Fitting a nanobody to the helices of an Amycolatopsis protein

A helical surface that mixes oily and charged side chains poses an awkward chemical problem. A binder has to cover the leucines and isoleucines while leaving the neighboring acids and bases with either water or a suitable partner. The target here, a three-helix bundle dimerization domain-containing protein from Amycolatopsis, offers such a surface.

Target sequence: MTDAHTIGDISSGQLEGRLAALTDRLARSYPAVPPDTVIRLVLNESGRFTYARVRSFVHILVERAARKQLDQRLTRS

Starting nanobody: EVQLVESGGGVVQPGGSLRLSCVASRIIVEDNIMAWYRQTPGNQRDWLATISPQGVKLYADSVKGRFTVSRDNAKNTVYLQMNSLRPEDTALYYCRDLDDGYWGQGTLVTVSS

Residues belong to the nanobody unless marked as the target's. In the starting model, Ile33 of the CDR1 loop joins Thr50, Ser52, Val56 and Leu58 of CDR2 around target Leu43. Framework Trp47 rests on target Ile39, while framework Tyr37 and CDR3's Arg96 and Leu98 meet target Asp36. All structures and outcomes here are computed rather than measured. Each variant is built on the best design so far, and its mutations are kept only if it improves on that design.

1. What does Leu58→Pro do in CDR2? Result: Computed binding goes down sharply. Leu58 lies against target Leu19, Ala20 and Leu43, whereas the variant cannot be placed reliably on the target. Proline has less reach and restricts the backbone, and either could explain the loss.

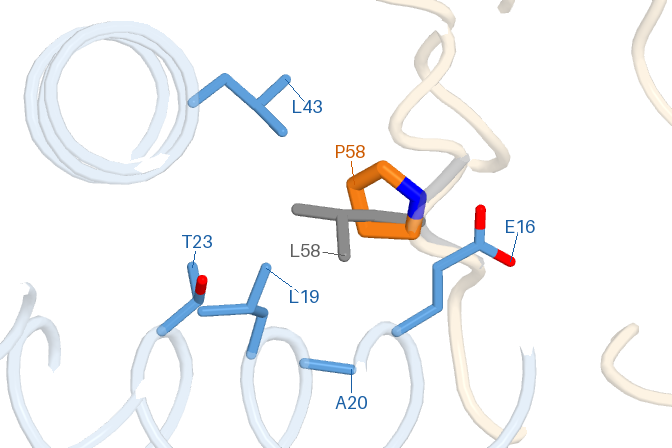
Leu58→Pro laid onto the earlier design's pose, with the old side chain in gray, the new one in orange, and target residues including Leu19, Ala20 and Leu43 in blue. Each close-up shows one of several predicted models, with close polar atoms joined by dashes; the discussion ignores those that don't recur across predictions.

2. How does Ser52→Asn in CDR2 fare alongside Asp99→Asn in CDR3? Result: The modelled interaction gets weaker. Asn52 keeps serine's contact with target Leu43 and adds hydrogen bonds to that residue's backbone and to target Ser46. Position 99 trades a glancing contact with target Arg40 for one with target Asn44. Meanwhile, Ile33 loses its packing against target Arg40, which may outweigh the new bonds.

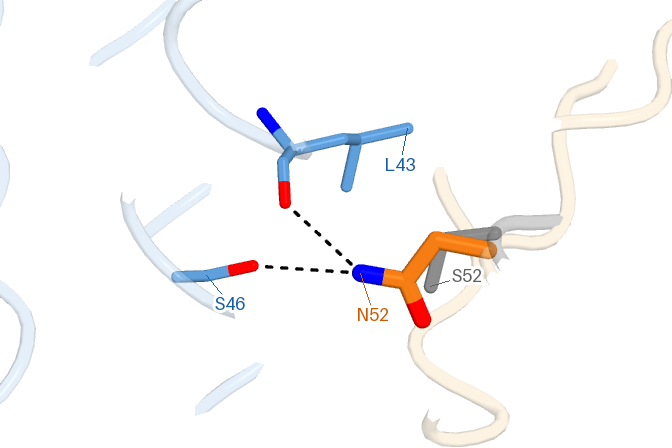
Ser52→Asn beside target Leu43 and Ser46.

3. What about Tyr59→Ile in CDR2 with Arg96→Tyr in CDR3? Result: The pair is predicted to destabilize the complex. Tyr59 has no consistent contact with the target, but Arg96 forms a salt bridge with target Asp36, which neutral tyrosine cannot reproduce. That is a plausible cost, although the variant's binding geometry is uncertain and the two mutations are not separated.

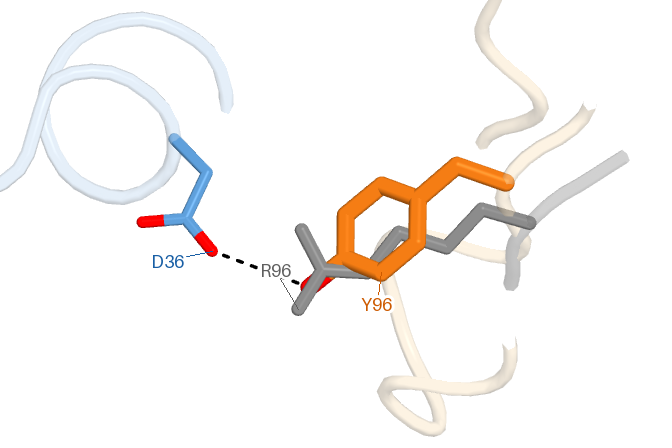
Arg96→Tyr near target Asp36.

4. What happens with Ile33→Tyr in CDR1? Result: This variant is expected to be a much weaker binder. Ile33 nestles against target Arg40 and Leu43, and with tyrosine no dependable arrangement emerges. Compact, branched isoleucine probably fits beside the leucine and the arginine's hydrocarbon stem in a way that a long, flat ring cannot.

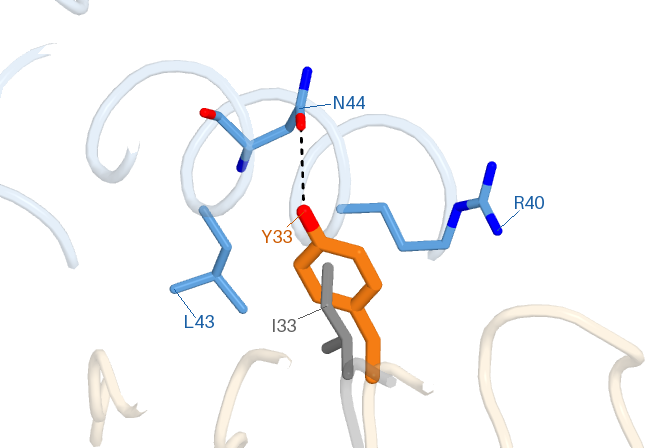
Ile33→Tyr with target Arg40, Leu43 and Asn44.

5. How does CDR2 respond to Lys57→Tyr? Result: The modelled interaction gets far weaker. Lys57 makes a backbone hydrogen bond to target Glu16, and the variant's position on the target is unresolved. Tyrosine has the same backbone groups, so that contact alone does not explain the loss.

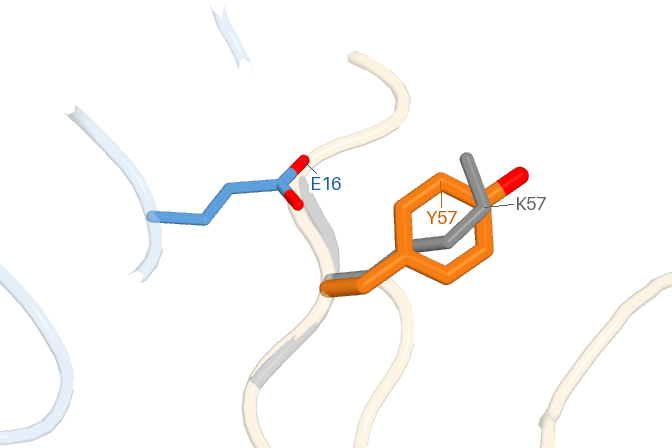
Lys57→Tyr next to target Glu16.

6. What follows from Asn32→Arg in CDR1 plus Thr50→Ser in CDR2? Result: Computed binding goes up, and both mutations are carried forward. Neither asparagine nor arginine at position 32 touches the target consistently. Thr50 presses on target Ile39 and Leu43, while serine, a methyl group smaller, only grazes them. The contacts do not account for the gain, and neither mutation can take the credit alone.

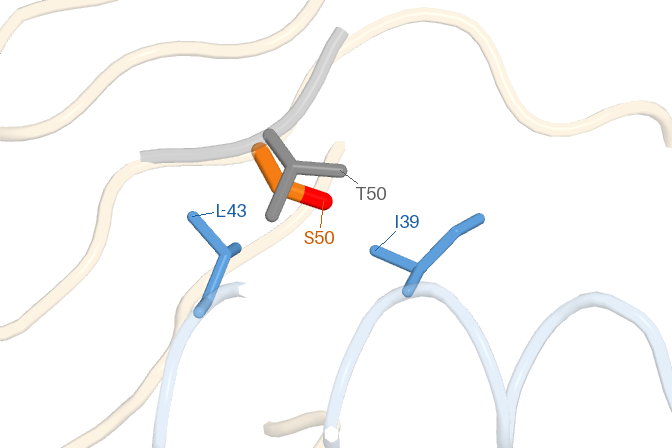
Thr50→Ser beside target Ile39 and Leu43.

7. What if Ile33→Met in CDR1 accompanies Ser50→Asn in CDR2? Result: The combination is predicted to destabilize the complex severely. Before the change, Ile33 sits against target Arg40 and Leu43, and Ser50 skims target Ile39 and Leu43. Afterward, there is no trustworthy bound structure. Methionine may lack the necessary shape, or asparagine may push a larger polar group against oily surface.

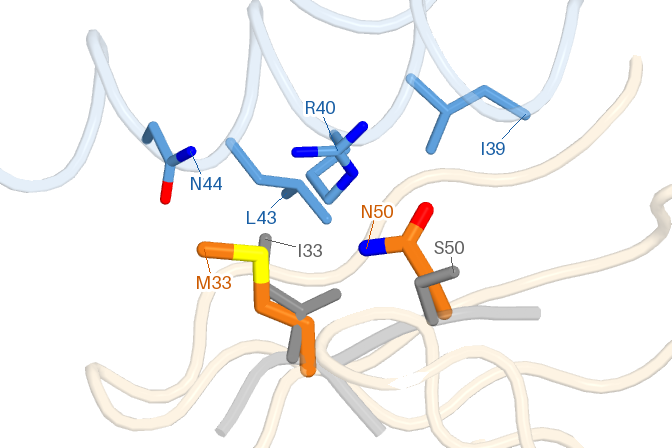
Ile33→Met and Ser50→Asn with target Ile39, Arg40, Leu43 and Asn44.

8. How does Ile33→Gln fare by itself? Result: Computed binding falls steeply. Isoleucine's contacts with target Arg40 and Leu43 give way to an uncertain placement. Tyrosine, methionine and glutamine differ in polarity, but all are longer than isoleucine and lack its branch next to the backbone, which suggests that shape matters at this CDR1 position.

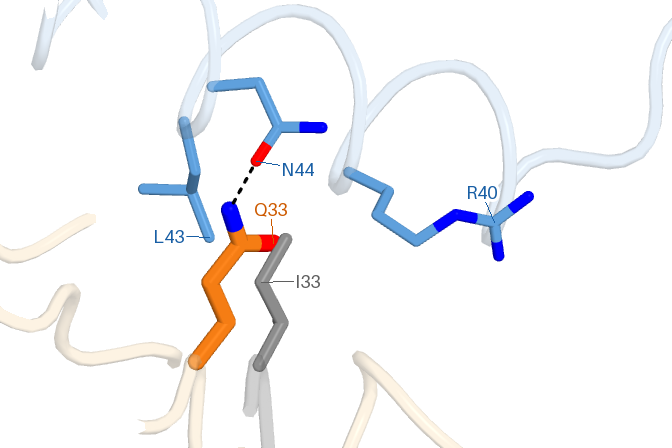
Ile33→Gln near target Arg40, Leu43 and Asn44.

9. What do Gly55→Ser in CDR2 and Leu98→Ala in CDR3 do together? Result: Computed binding is essentially unchanged, so neither is kept. Position 55 brushes target Glu16 either way. In the best design so far, Leu98 packs only against target Asp36, and alanine exchanges that for a faint contact with target Arg40. Leucine may be contributing little in these charged surroundings.

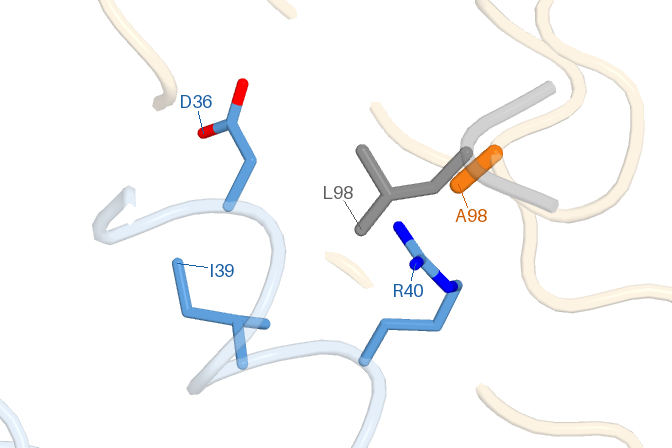
Leu98→Ala with target Asp36, Ile39 and Arg40.

10. What comes of pairing Ser52→Arg with Gly55→Gln in CDR2? Result: A far weaker binder is expected. Ser52 tucks against target Leu43 and Gly55 just reaches target Glu16, but the variant has no well-defined binding mode. A long, charged arginine may crowd the leucine, though replacing flexible glycine could also strain the loop.

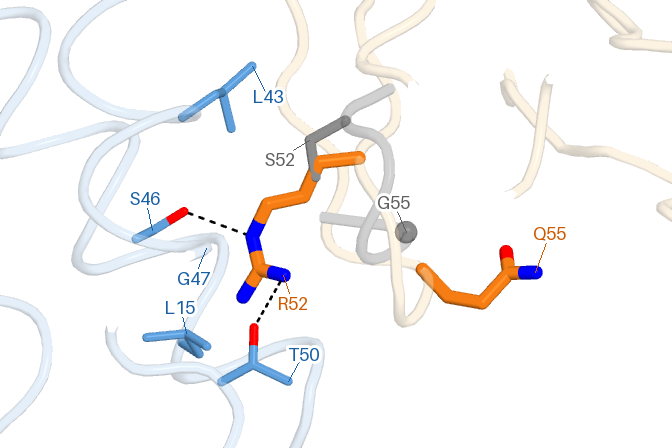
Ser52→Arg and Gly55→Gln with target Leu15, Leu43, Ser46, Gly47 and Thr50.

11. What does Asp99→Asn do alone? Result: The modelled interaction stays about the same, and Asp99 is retained. This CDR3 aspartate lightly touches target Arg40 and Asn44, and asparagine keeps only the touch on the arginine. The charge seems to matter little. This points to Ser52→Asn as the likelier cause of the loss in variant 2, although the parent design has since changed.

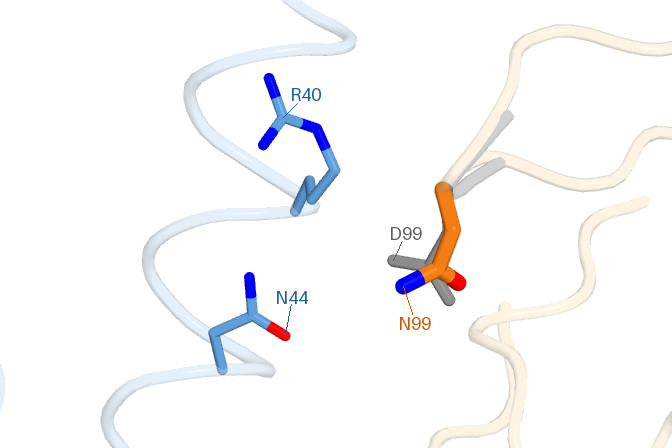
Asp99→Asn beside target Arg40 and Asn44.

12. How does Ser52→Leu play out in CDR2? Result: Computed binding goes down by a wide margin. Serine fits against target Leu43, whereas the leucine variant yields no reliable complex. An oily side chain would seem a natural partner for that target residue, so the likely obstacle is lack of room.

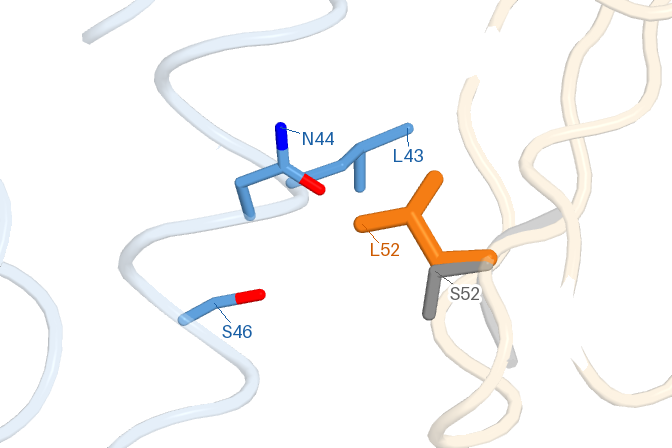
Ser52→Leu laid onto the earlier design's pose, near target Leu43, Asn44 and Ser46.

13. What happens when Gly55→Ser is combined with Leu98→Arg? Result: The mutations are predicted to destabilize the complex greatly. Position 55 still grazes target Glu16. Where leucine simply rests on target Asp36, Arg98 forms a salt bridge, but it also lies against the positively charged target Arg40. Lys57 gains a salt bridge to target Glu16, while Arg96 loses its bridge to target Asp36 and Ile33 comes away from target Arg40. Only position 98 differs from variant 9, which implicates the arginine, probably through charge repulsion and competition with Arg96.

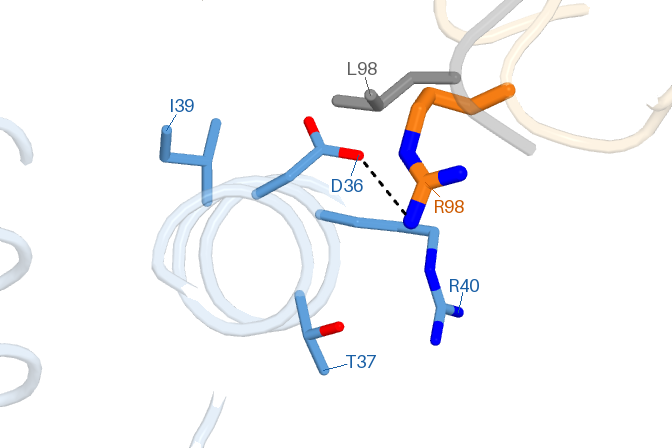
Leu98→Arg with target Asp36, Thr37, Ile39 and Arg40.

14. What is the effect of Val56→Lys in CDR2? Result: The modelled interaction becomes much weaker. Valine helps cover target Leu43, and with lysine the nanobody cannot be positioned with confidence. Bringing a charge onto this hydrophobic patch probably costs it too much of its surrounding water, even with target Glu16 nearby.

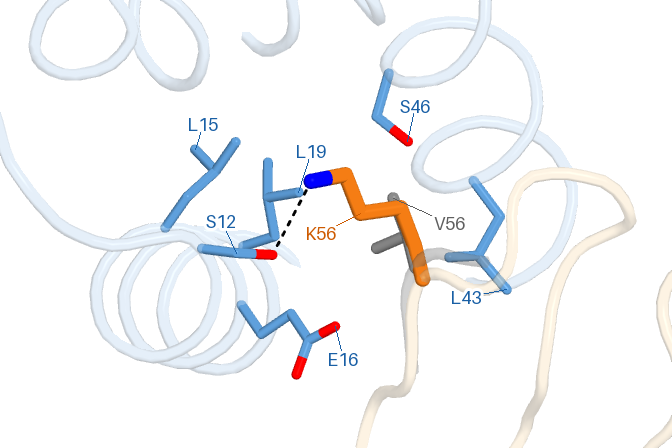
Val56→Lys among target residues including Leu15, Glu16, Leu19 and Leu43.

15. Where do Ser52→Thr and Gly55→Leu, both in CDR2, take the design? Result: Computed binding goes down. Thr52 still meets target Leu43, and Leu55, like glycine, hardly reaches target Glu16. The differences appear elsewhere: Ile33 shifts from target Arg40 to target Asn44, Leu58 picks up target Glu16, Gln54 leaves target Gly47, and Val56 leaves target Leu43. The added bulk seems to change how the loops sit.

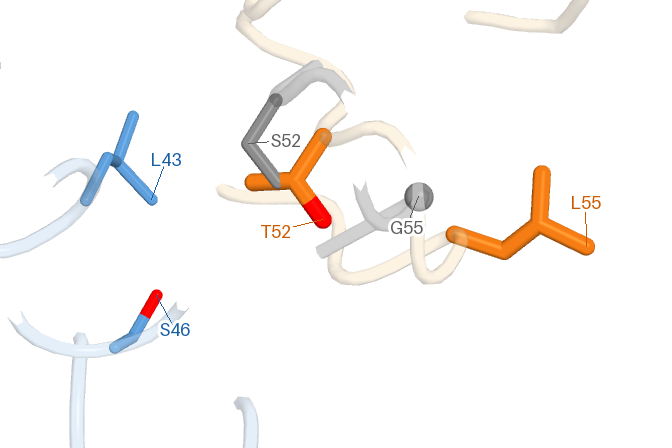
Ser52→Thr and Gly55→Leu near target Leu43 and Ser46.

16. What about Leu98→Met in CDR3? Result: The modelled interaction gets stronger, making this the best design so far. Methionine keeps leucine's contact with target Asp36 and also reaches target Ile39. Its flexible, unbranched chain probably finds hydrophobic surface that leucine and alanine miss in this design, without bringing arginine's charge.

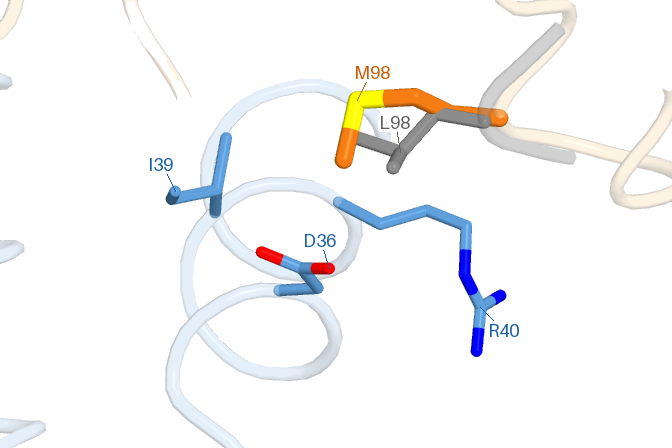
Leu98→Met beside target Asp36, Ile39 and Arg40.

17. How do Asp31→Asn in CDR1 and Val56→Met in CDR2 fare together? Result: The variant is expected to be a stronger binder, and both mutations are kept. Position 31 has no lasting target contact before or after. Met56 preserves valine's contact with target Leu43 and extends to target Leu15, Glu16 and Leu19, spanning two helices. Offering reach without lysine's charge is a plausible reason for the gain, but a contribution from Asn31 cannot be excluded.

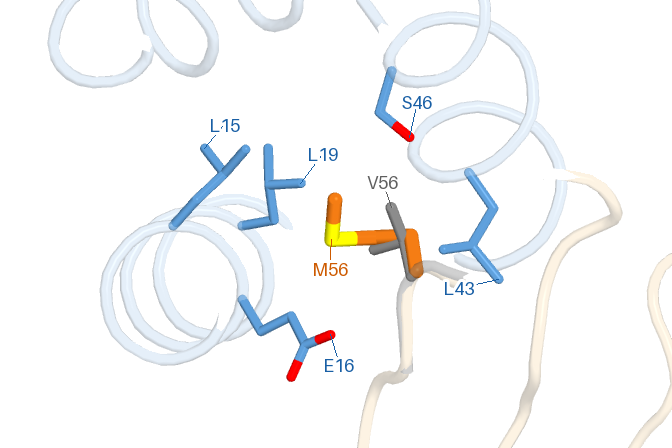
Val56→Met with target Leu15, Glu16, Leu19, Leu43 and Ser46.

18. What does Leu58→Ile do in CDR2? Result: Computed binding holds roughly level, and Leu58 stays. Both isomers lie against target Leu19, Ala20 and Leu43. Taken with the proline variant, this suggests that the position needs a hydrophobic side chain of about this size, with some freedom in where it branches.

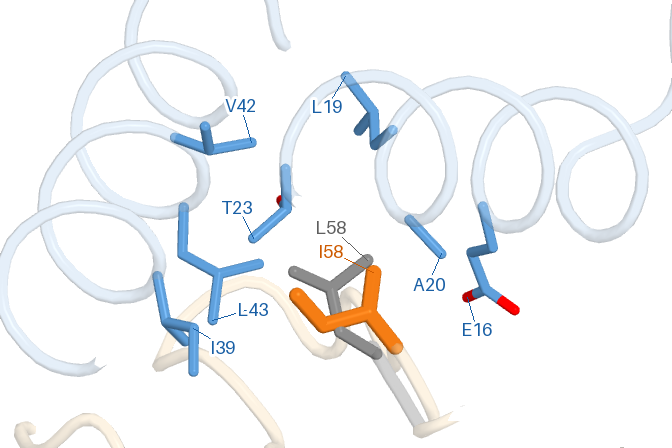
Leu58→Ile among target residues including Leu19, Ala20 and Leu43.

The best design overall is variant 17, which carries Asp31→Asn, Asn32→Arg, Thr50→Ser, Val56→Met and Leu98→Met. It is expected to be a much stronger binder than the starting nanobody, and its interface is predicted with confidence.

Final nanobody: EVQLVESGGGVVQPGGSLRLSCVASRIIVENRIMAWYRQTPGNQRDWLASISPQGMKLYADSVKGRFTVSRDNAKNTVYLQMNSLRPEDTALYYCRDMDDGYWGQGTLVTVSS

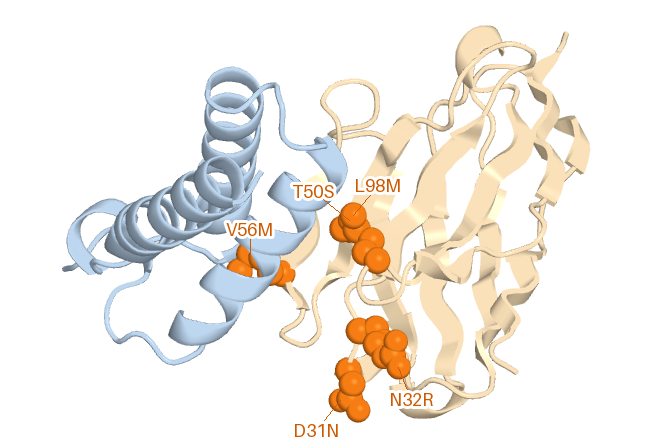
The whole final complex, with the target in pale blue, the nanobody in pale orange, and side chains that differ from the start as orange spheres.

For this target, the predictions favor closely fitted, uncharged side chains around target Leu43: isoleucine at 33, a small serine at 52, and leucine or isoleucine at 58. They also favor serine at 50 and a long, nonpolar methionine at 56, though each arrives with a partner mutation. Around target Asp36 and Ile39, the preferred design pairs a flexible, neutral Met98 with the Arg96 salt bridge, supported by Tyr37 and Trp47, which are never varied.

The predictions argue against extra bulk at 52, longer side chains at 33, positive charge at 56 or 98, tyrosine at 57 and proline at 58. Variants that gain hydrogen bonds or salt bridges while disturbing existing contacts lose computed binding, so the favored approach is to extend nonpolar contact while preserving the fit around target Leu43.